The binding site on this NUDIX domain-containing protein from Bacillaceae mixes nonpolar side chains with charged and polar groups, spread over helices, strands and loops. A minibinder, here of 63 residues, has to cover the greasy parts without stranding polar groups away from water or a bonding partner. All structures and outcomes below come from a structural model, so they are plausible predictions that no experiment has checked.

Target sequence: MIKVKALGLLFRELEMLVEAYYGKHSKGFGSYYRPLGGNIEVGEHSKETVVREFEEELGIDVNVNQYITCLENRFQIGEEWSHEMIQLYTVSFSEAKYYEKETYSFLEHDAVAKWISIKDVVDGNIHCYPNGLGTVLKRMTTQDK

Starting binder: KKEMTPEELRKAAPSSLGFQLLLLRAAKKNPSGKVLTPEEVEEAAEKMSKEEIEEIIEKLRQI

Co-folded model of the target and the binder:
């Protein structure tokens, strides 16, 4: 089955908001990160997915600003294929006050979101998923023509 | 310093990321603290200047 997801890229100056993980991942063991978001539900537009997931996870309203692209990830675990289509949007918190925290505790489970350097993601200095996100972020730093 | 119209701002936007930074900076100038959507950016244009756009572009060159 092909999984369909939507993620919100939320920026504070040269930082971006991500969920923090610690454990085993495709490139080793330790800290790794992902933007917030989740699975697209039946009947839901991917913009609505991003808003719903931020509300569920952080209890914070976001504006969906711009559609960026769809990342298509294909990989094998053993002989079984995994295949994901991931819609990427830029988002912003609805009020400036929500940007003032350094960490955000998730409402429904023991997880946190934090700010990480966009440059560290682009340069490959930290592990931020999904694969291809660093290339997308670098492209976003140049003027569209 | 001359303020840009909303249409001029959209056309001159430095990049997708640069536009997101402009929205947050506009919100910091708003006493309510409201962060506008792209569709609401017309109100934010009165708070932006070409100098601020150039500052954003320079910051993005560091990435």

Each variant is made from, and compared with, the best design so far, called the baseline.

## Variant 1

The swaps are Ser16 to Pro in binder helix 2, and Lys34 to Pro and Thr37 to Asn in a loop. The starting design has no reliable placement on the target, so the old residues have no assignable contacts. The set is predicted to be harmful and is dropped. The variant cannot be placed reliably either, leaving no contacts to explain the result.

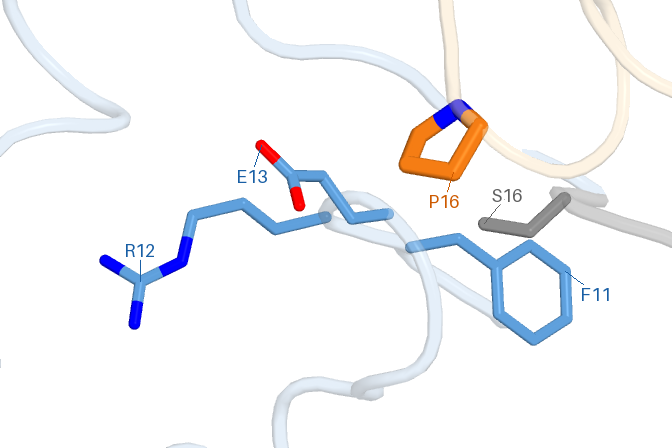
Ser16 to Pro, with the old binder laid onto the new pose, showing the old side chain in gray, the new in orange, and target Phe11, Arg12 and Glu13 in blue. Each close-up shows one of several predicted models, with close polar atoms joined by dashes; the discussion ignores those that don't recur across predictions.

## Variant 2

Glu3 to Gly, in a loop, joins Leu21 to Ile in helix 2, again without known prior contacts. The pair is predicted to be very helpful and becomes the baseline. The binder now takes a defined position, with Ile21 against target Glu13, while Gly3 makes no lasting contact. The branched isoleucine may fit this surface better, but neither swap is tested alone.

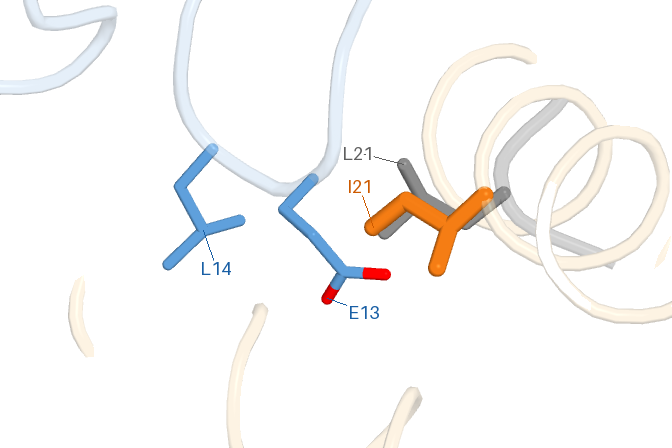
Leu21 to Ile beside target Glu13 and Leu14.

## Variant 3

Helix 2 takes Ser16 to Ala, Leu24 to Ile and Ala27 to Val. Ser16 hydrogen-bonds to target Gln66 and rests on Met140, Leu24 lies against target Arg12, Ala96 and Tyr99, and Ala27 grazes Ala96. These swaps are predicted to be very harmful and are discarded.

Ala16 trades the Gln66 bond for a backbone bond with target Met140, Ile24 meets target Phe11 and Tyr99, and Val27 gains nothing. Binder Val35 and Pro38 lose contacts with target Asn63 and Asn65, respectively. Two more side chains branching close to the backbone may shift how the helix sits.

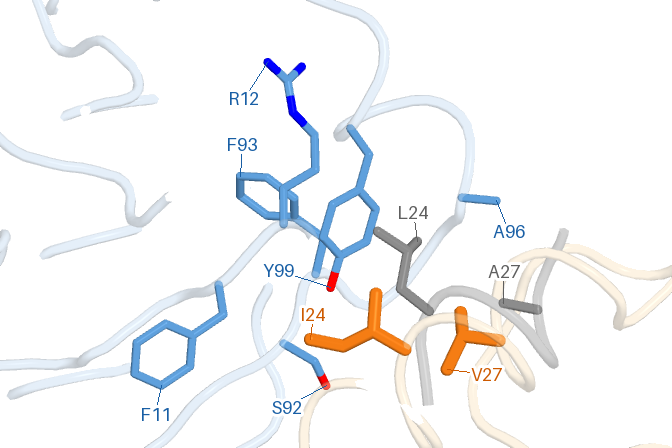
Leu24 to Ile and Ala27 to Val near target Phe11, Arg12, Ala96 and Tyr99.

## Variant 4

This variant combines Ser15 to Pro, Ser16 to Pro, Leu23 to Met and Leu24 to Tyr. Ser15 bonds to the target's Met140 backbone and touches Thr141 and Thr142, Leu23 brushes target Asn65, and Ser16 and Leu24 sit as above. Predicted to be helpful, all four enter the baseline.

Pro15 lies along target Thr141 to Gln143, Pro16 meets target Ile68 and Met140, and Met23 settles against target Asn65. Tyr24 spans target Arg12, Glu13 and Tyr99. Nonpolar proline and the broad tyrosine ring plausibly improve the fit enough to offset lost hydrogen bonds, including that from binder Val35 to target Asn63.

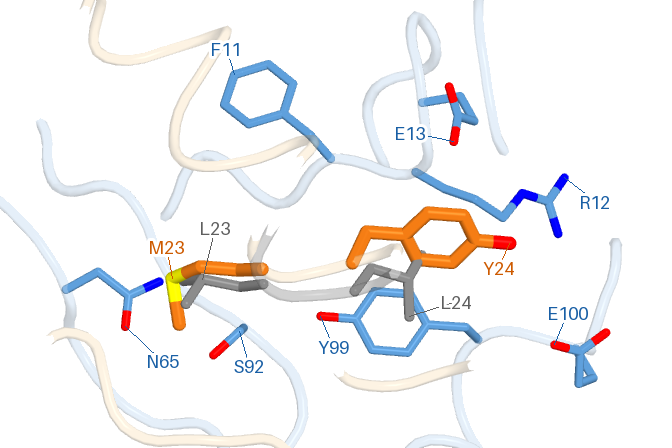
Leu24 to Tyr and Leu23 to Met with target Arg12, Glu13, Asn65 and Tyr99.

## Variant 5

The swaps are Ala12 to Leu, Tyr24 to Phe, Arg25 to Gln and Val35 to Ile. Ala12 grazes target Gln143, Tyr24 covers the patch just described, and Arg25 forms a salt bridge with target Glu13. Val35 lies along target Phe93 to Glu95, bonding backbone to backbone with Ser94. The combination is predicted to be very harmful, so the baseline stands. The binder loses its defined position, and no single swap can be blamed.

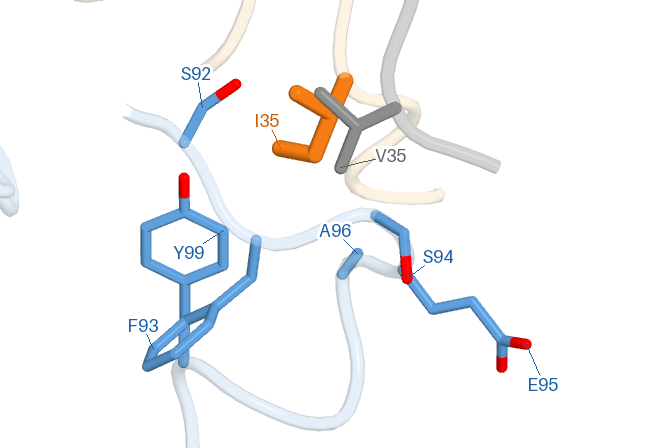
Val35 to Ile near target Phe93, Ser94 and Glu95.

## Variant 6

Lys28 to Arg accompanies Val35 to Ile. Lys28 has no persistent partner, while Val35 lines target Phe93 to Glu95. The pair is predicted to be harmful and is not kept. Ile35 retains the valine's contacts and Arg28 just reaches target Ala96, so the contacts do not explain the decline.

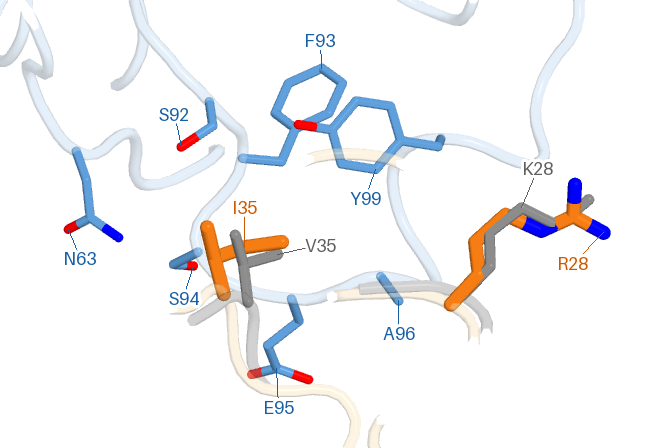
Val35 to Ile and Lys28 to Arg beside target Phe93, Ser94, Glu95 and Ala96.

## Variant 7

Here the binder takes Pro14 to Leu, Pro15 to Ser and Gln20 to Ala. Pro14 has no regular contact, Pro15 lines target Thr141 to Gln143, and Gln20 touches target Phe11 and Thr90 while hydrogen-bonding to Asn65 and Thr90. The trio is predicted to be helpful and is carried forward.

Binder Leu14 makes a backbone hydrogen bond to target Gln143, the restored Ser15 bonds to the backbone of target Met140 and Thr141, and Ala20 keeps the Phe11 contact. Farther along, Ala27 closes onto target Ala96 and Tyr99, and Pro31 gains a backbone bond with target Lys97. A smaller residue at position 20 may let the helix sit closer, though its share is not isolated.

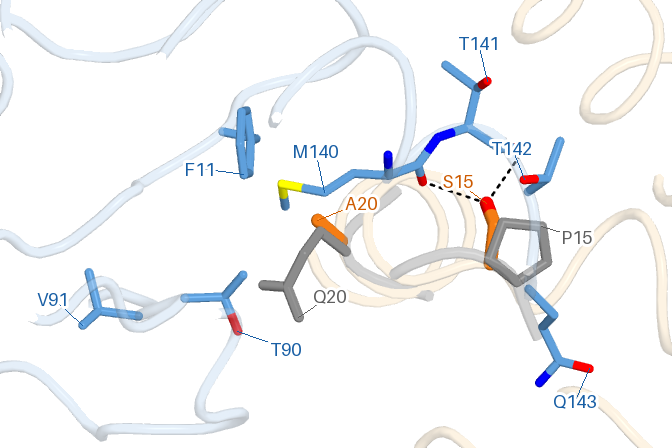
Pro15 to Ser and Gln20 to Ala with target Phe11, Thr90, Met140 and Thr141.

## Variant 8

Val35 to Gln is paired with Lys59 to Tyr in helix 4. Val35 covers target Phe93 to Ala96, and Lys59 forms a salt bridge with target Glu13 and touches target Leu14. The change is predicted to be harmful and is set aside.

Gln35 holds only target Ser94, and Tyr59 only target Leu14. Binder Leu14, Met23 and Ala27 also lose contacts. Reduced nonpolar contact and the missing charge pair are both plausible causes.

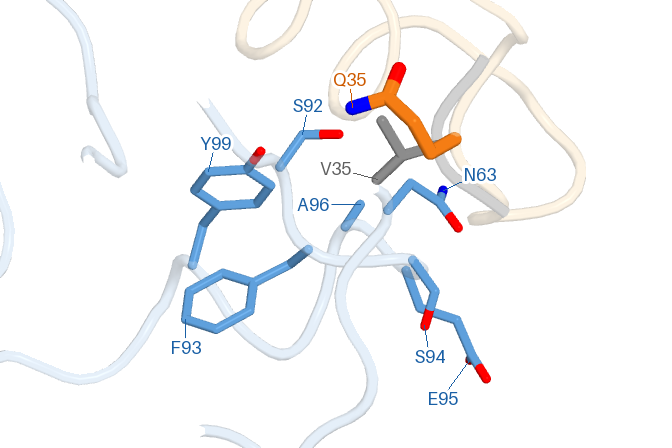
Val35 to Gln near target Phe93, Ser94, Glu95 and Ala96.

## Variant 9

Helix 2 receives Pro16 to Glu and Phe19 to Ser. Pro16 sits against target Ile68 and Met140, while Phe19 skims target Gln66. The swaps are predicted to be very harmful, and neither is retained. No reliable placement remains, possibly because a carboxylate is costly to bury against those nonpolar side chains, though losing the phenylalanine may also matter.

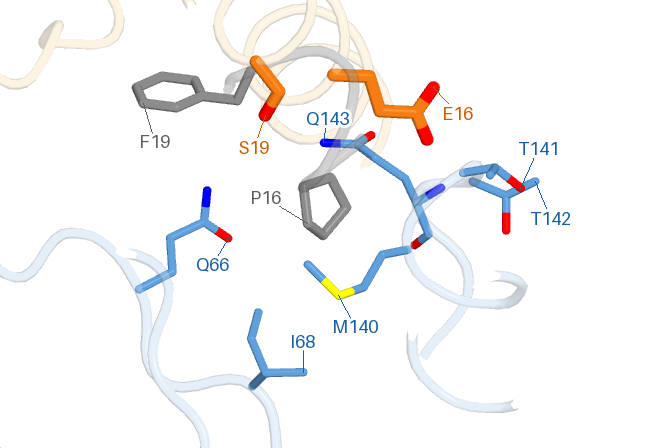
Pro16 to Glu and Phe19 to Ser, laid onto the earlier design's pose, near target Gln66, Ile68 and Met140.

## Variant 10

Three prolines change: Pro16 to Asp, Pro31 to Arg and Pro38 to His. Pro16 touches target Ile68 and Met140, Pro31 bonds to the backbone of target Lys97, and Pro38, in helix 3, rests on target Asn65. The set is predicted to be very harmful, and the prolines stay.

Asp16 still lies against the nonpolar pair, but Arg31 and His38 disengage, and binder Ser15 and Ala27 lose contacts. A poorly solvated charge and a looser loop could both contribute.

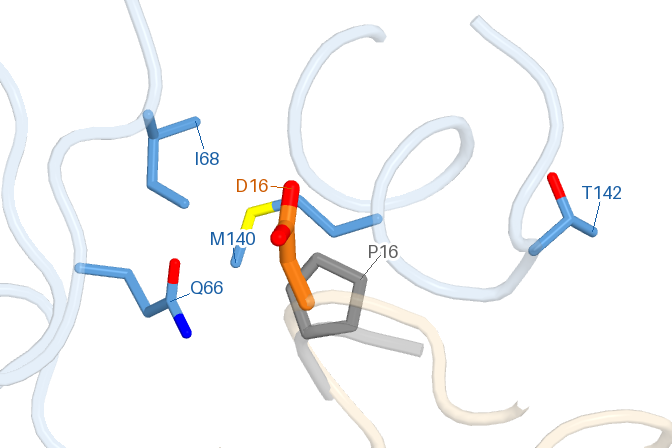
Pro16 to Asp beside target Ile68 and Met140.

## Variant 11

The binder swaps are Leu14 to Phe, Leu17 to Tyr, Gly33 to Pro and Leu60 to Lys. The first three old residues make backbone hydrogen bonds with target Gln143, Met140 and Ala96, respectively. Leu17 also nestles among target Phe11, Met140 and Thr141, and Leu60 touches Thr141. Predicted to be very harmful, the variant is dropped.

It has no dependable position on the target. Tyrosine may be too large for the leucine's space, and proline lacks glycine's flexibility and backbone NH, but these causes cannot be separated.

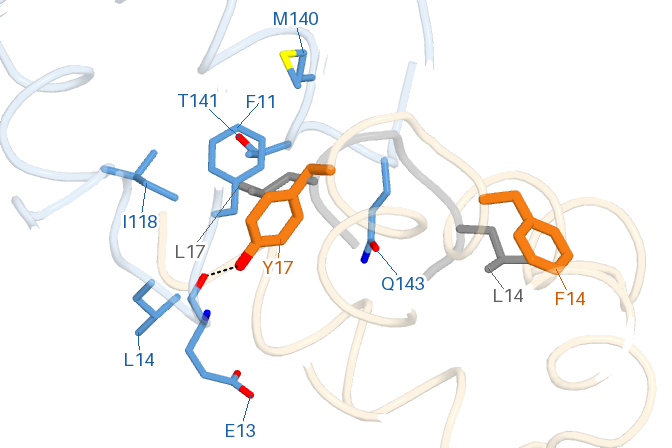
Binder Leu17 to Tyr and Leu14 to Phe among target Phe11, Ile118, Met140, Thr141 and Gln143.

## Variant 12

Ala27 to Gly comes with Lys28 to Met and Gln62 to Asn. Ala27 contacts target Ala96 and Tyr99, Lys28 has no settled partner, and Gln62 makes a backbone hydrogen bond to target Lys119. Together they are predicted to be very harmful, leaving the baseline as it is. The binder can no longer be placed with confidence, perhaps in part because glycine removes a contacting methyl group and destabilizes helix 2.

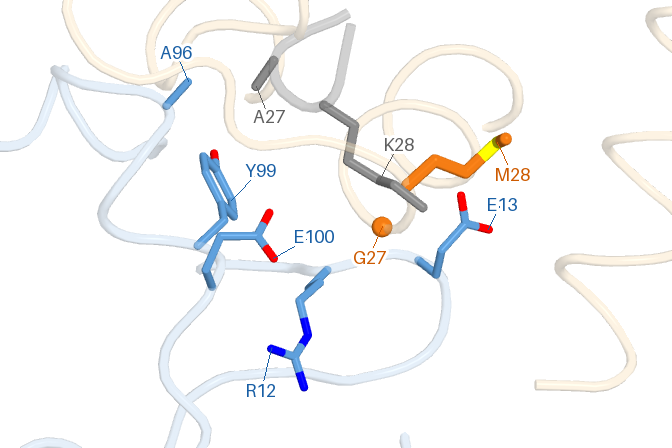
Ala27 to Gly and Lys28 to Met, laid onto the earlier design's pose, near target Ala96 and Tyr99.

## Variant 13

The swaps are Ser15 to Asp and Pro38 to Ala. Ser15 bonds to the backbone of target Met140 and Thr141, and Pro38 touches target Asn65. This pair is predicted to be very harmful and is discarded.

Asp15 bonds to the target's Thr142 backbone instead, Ala38 loses steady contact, and binder Leu14, Val35 and Ile63 also shed contacts. Unlike serine, a charged aspartate side chain cannot donate a hydrogen bond to a carbonyl, which may displace this loop.

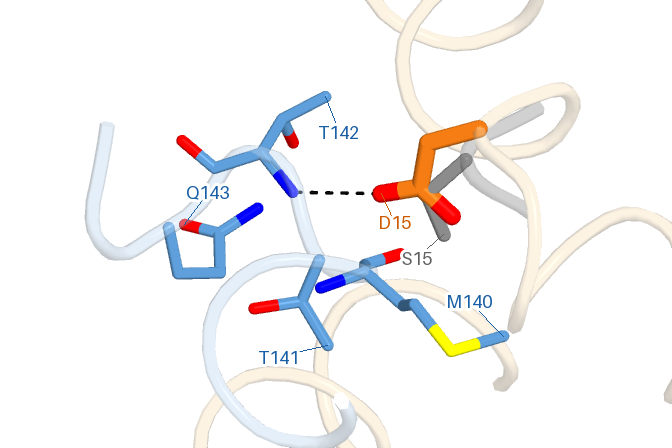
Ser15 to Asp beside target Met140, Thr141, Thr142 and Gln143.

## Variant 14

Phe19 to Ile joins Arg25 to Gln. Phe19 only brushes target Gln66, whereas Arg25 lies against target Glu13 in a salt bridge. The pair is predicted to be helpful and forms the new baseline.

Ile19 remains marginal, Gln25 hydrogen-bonds to target Glu13, and binder Ile63 loses contact with target Lys119. These contacts do not explain the gain, although binder Lys59 also pairs with Glu13 and may make the arginine's charge dispensable.

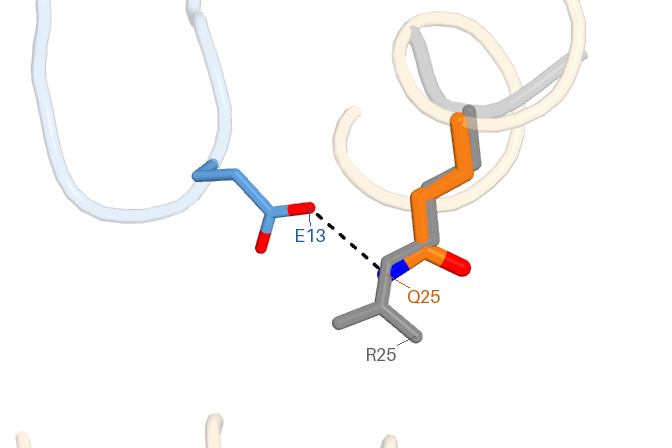
Arg25 to Gln beside target Glu13.

## Variant 15

This variant carries Leu17 to Ile, Tyr24 to Phe, Val35 to Ile and Pro38 to Ile. Leu17 touches target Phe11, Ile118, Met140 and Thr141, and Tyr24 covers target Arg12, Glu13 and Tyr99. Val35 engages target Ser94 to Ala96, and Pro38 meets target Asn65. The set is predicted to be harmless, with no clear gain, so the baseline is retained.

Phe24 keeps the tyrosine's partners, Ile17 gives up target Thr141, Ile35 keeps its neighbors but not the backbone bond to target Ser94, and Ile38 adds target Gln66. Binder Ala27 and Ile63 lose links to target Tyr99 and Lys138, respectively. Similar nonpolar side chains probably preserve enough of the fit.

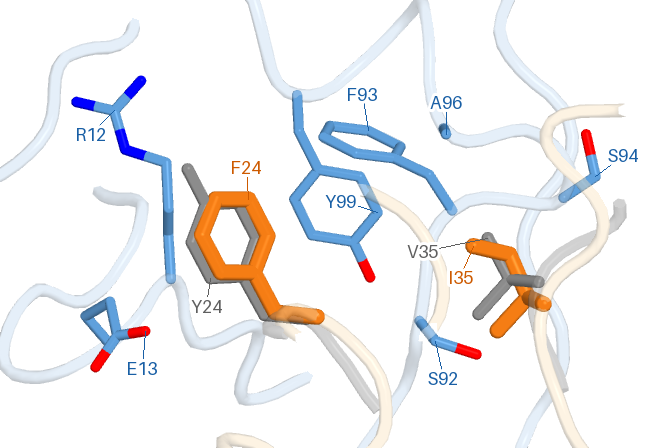
Val35 to Ile and Tyr24 to Phe with target Arg12, Glu13, Ser94, Ala96 and Tyr99.

## Variant 16

The swaps are Ile21 to Val, Met23 to Gln, Pro31 to Ala and Leu60 to Asp. Ile21 rests on target Glu13, Met23 grazes target Asn65 and Ser92, Pro31 bonds to the target's Lys97 backbone, and Leu60 touches target Thr141. The combination is predicted to be very harmful and is not adopted. No trustworthy placement survives. Replacing a contacting leucine with a charge is one plausible cause among several.

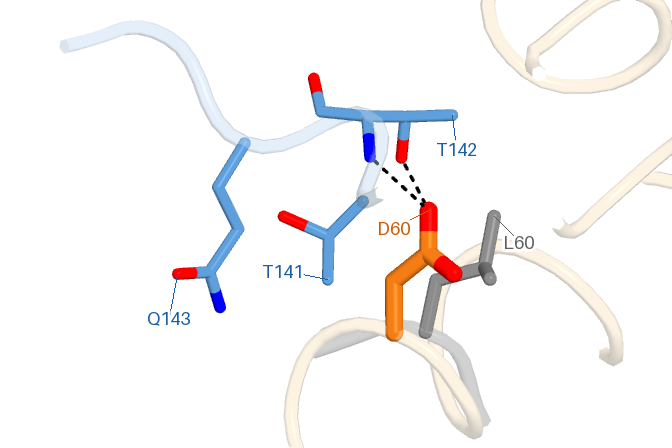
Leu60 to Asp near target Thr141, Thr142 and Gln143.

## What this target wants

The best design is variant 14, which builds on variants 2, 4 and 7. It is predicted to be far better than the start, with a confidently modelled interface.

Final binder: KKGMTPEELRKAALSPLGIAILMYQAAKKNPSGKVLTPEEVEEAAEKMSKEEIEEIIEKLRQI

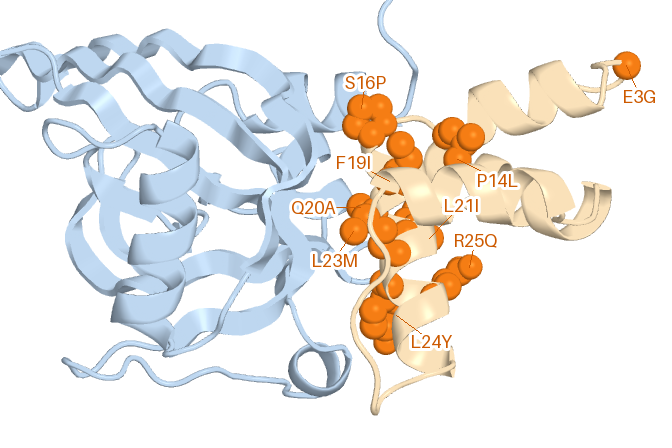
The whole final complex, with the target pale blue, the binder pale orange and side chains that differ from the start as orange spheres.

The predictions favor a largely nonpolar face on binder helix 2. Pro16 covers target Ile68 and Met140, and an aliphatic residue at 17 fits among target Phe11, Ile118 and Met140. Small alanines suit positions 20 and 27, Ile21 meets target Glu13, and an aromatic ring at 24 spans target Arg12, Glu13 and Tyr99, apparently without needing its hydroxyl.

Around this face, they favor Ser15 bonding to the target backbone, and Gln25 and Lys59 as partners for target Glu13. Binder Pro31, Gly33 and Val35 form backbone bonds along target Ser94 to Lys97, while Pro38, Leu60 and Ile63 extend the nonpolar contact.

They disfavor acidic residues at binder positions 15 and 16, either charge at 60, tyrosine at 17, glycine at 27, glutamine at 35, and replacement of Pro31 or Gly33. Each of these swaps appears only alongside others, so the individual cautions remain inferences.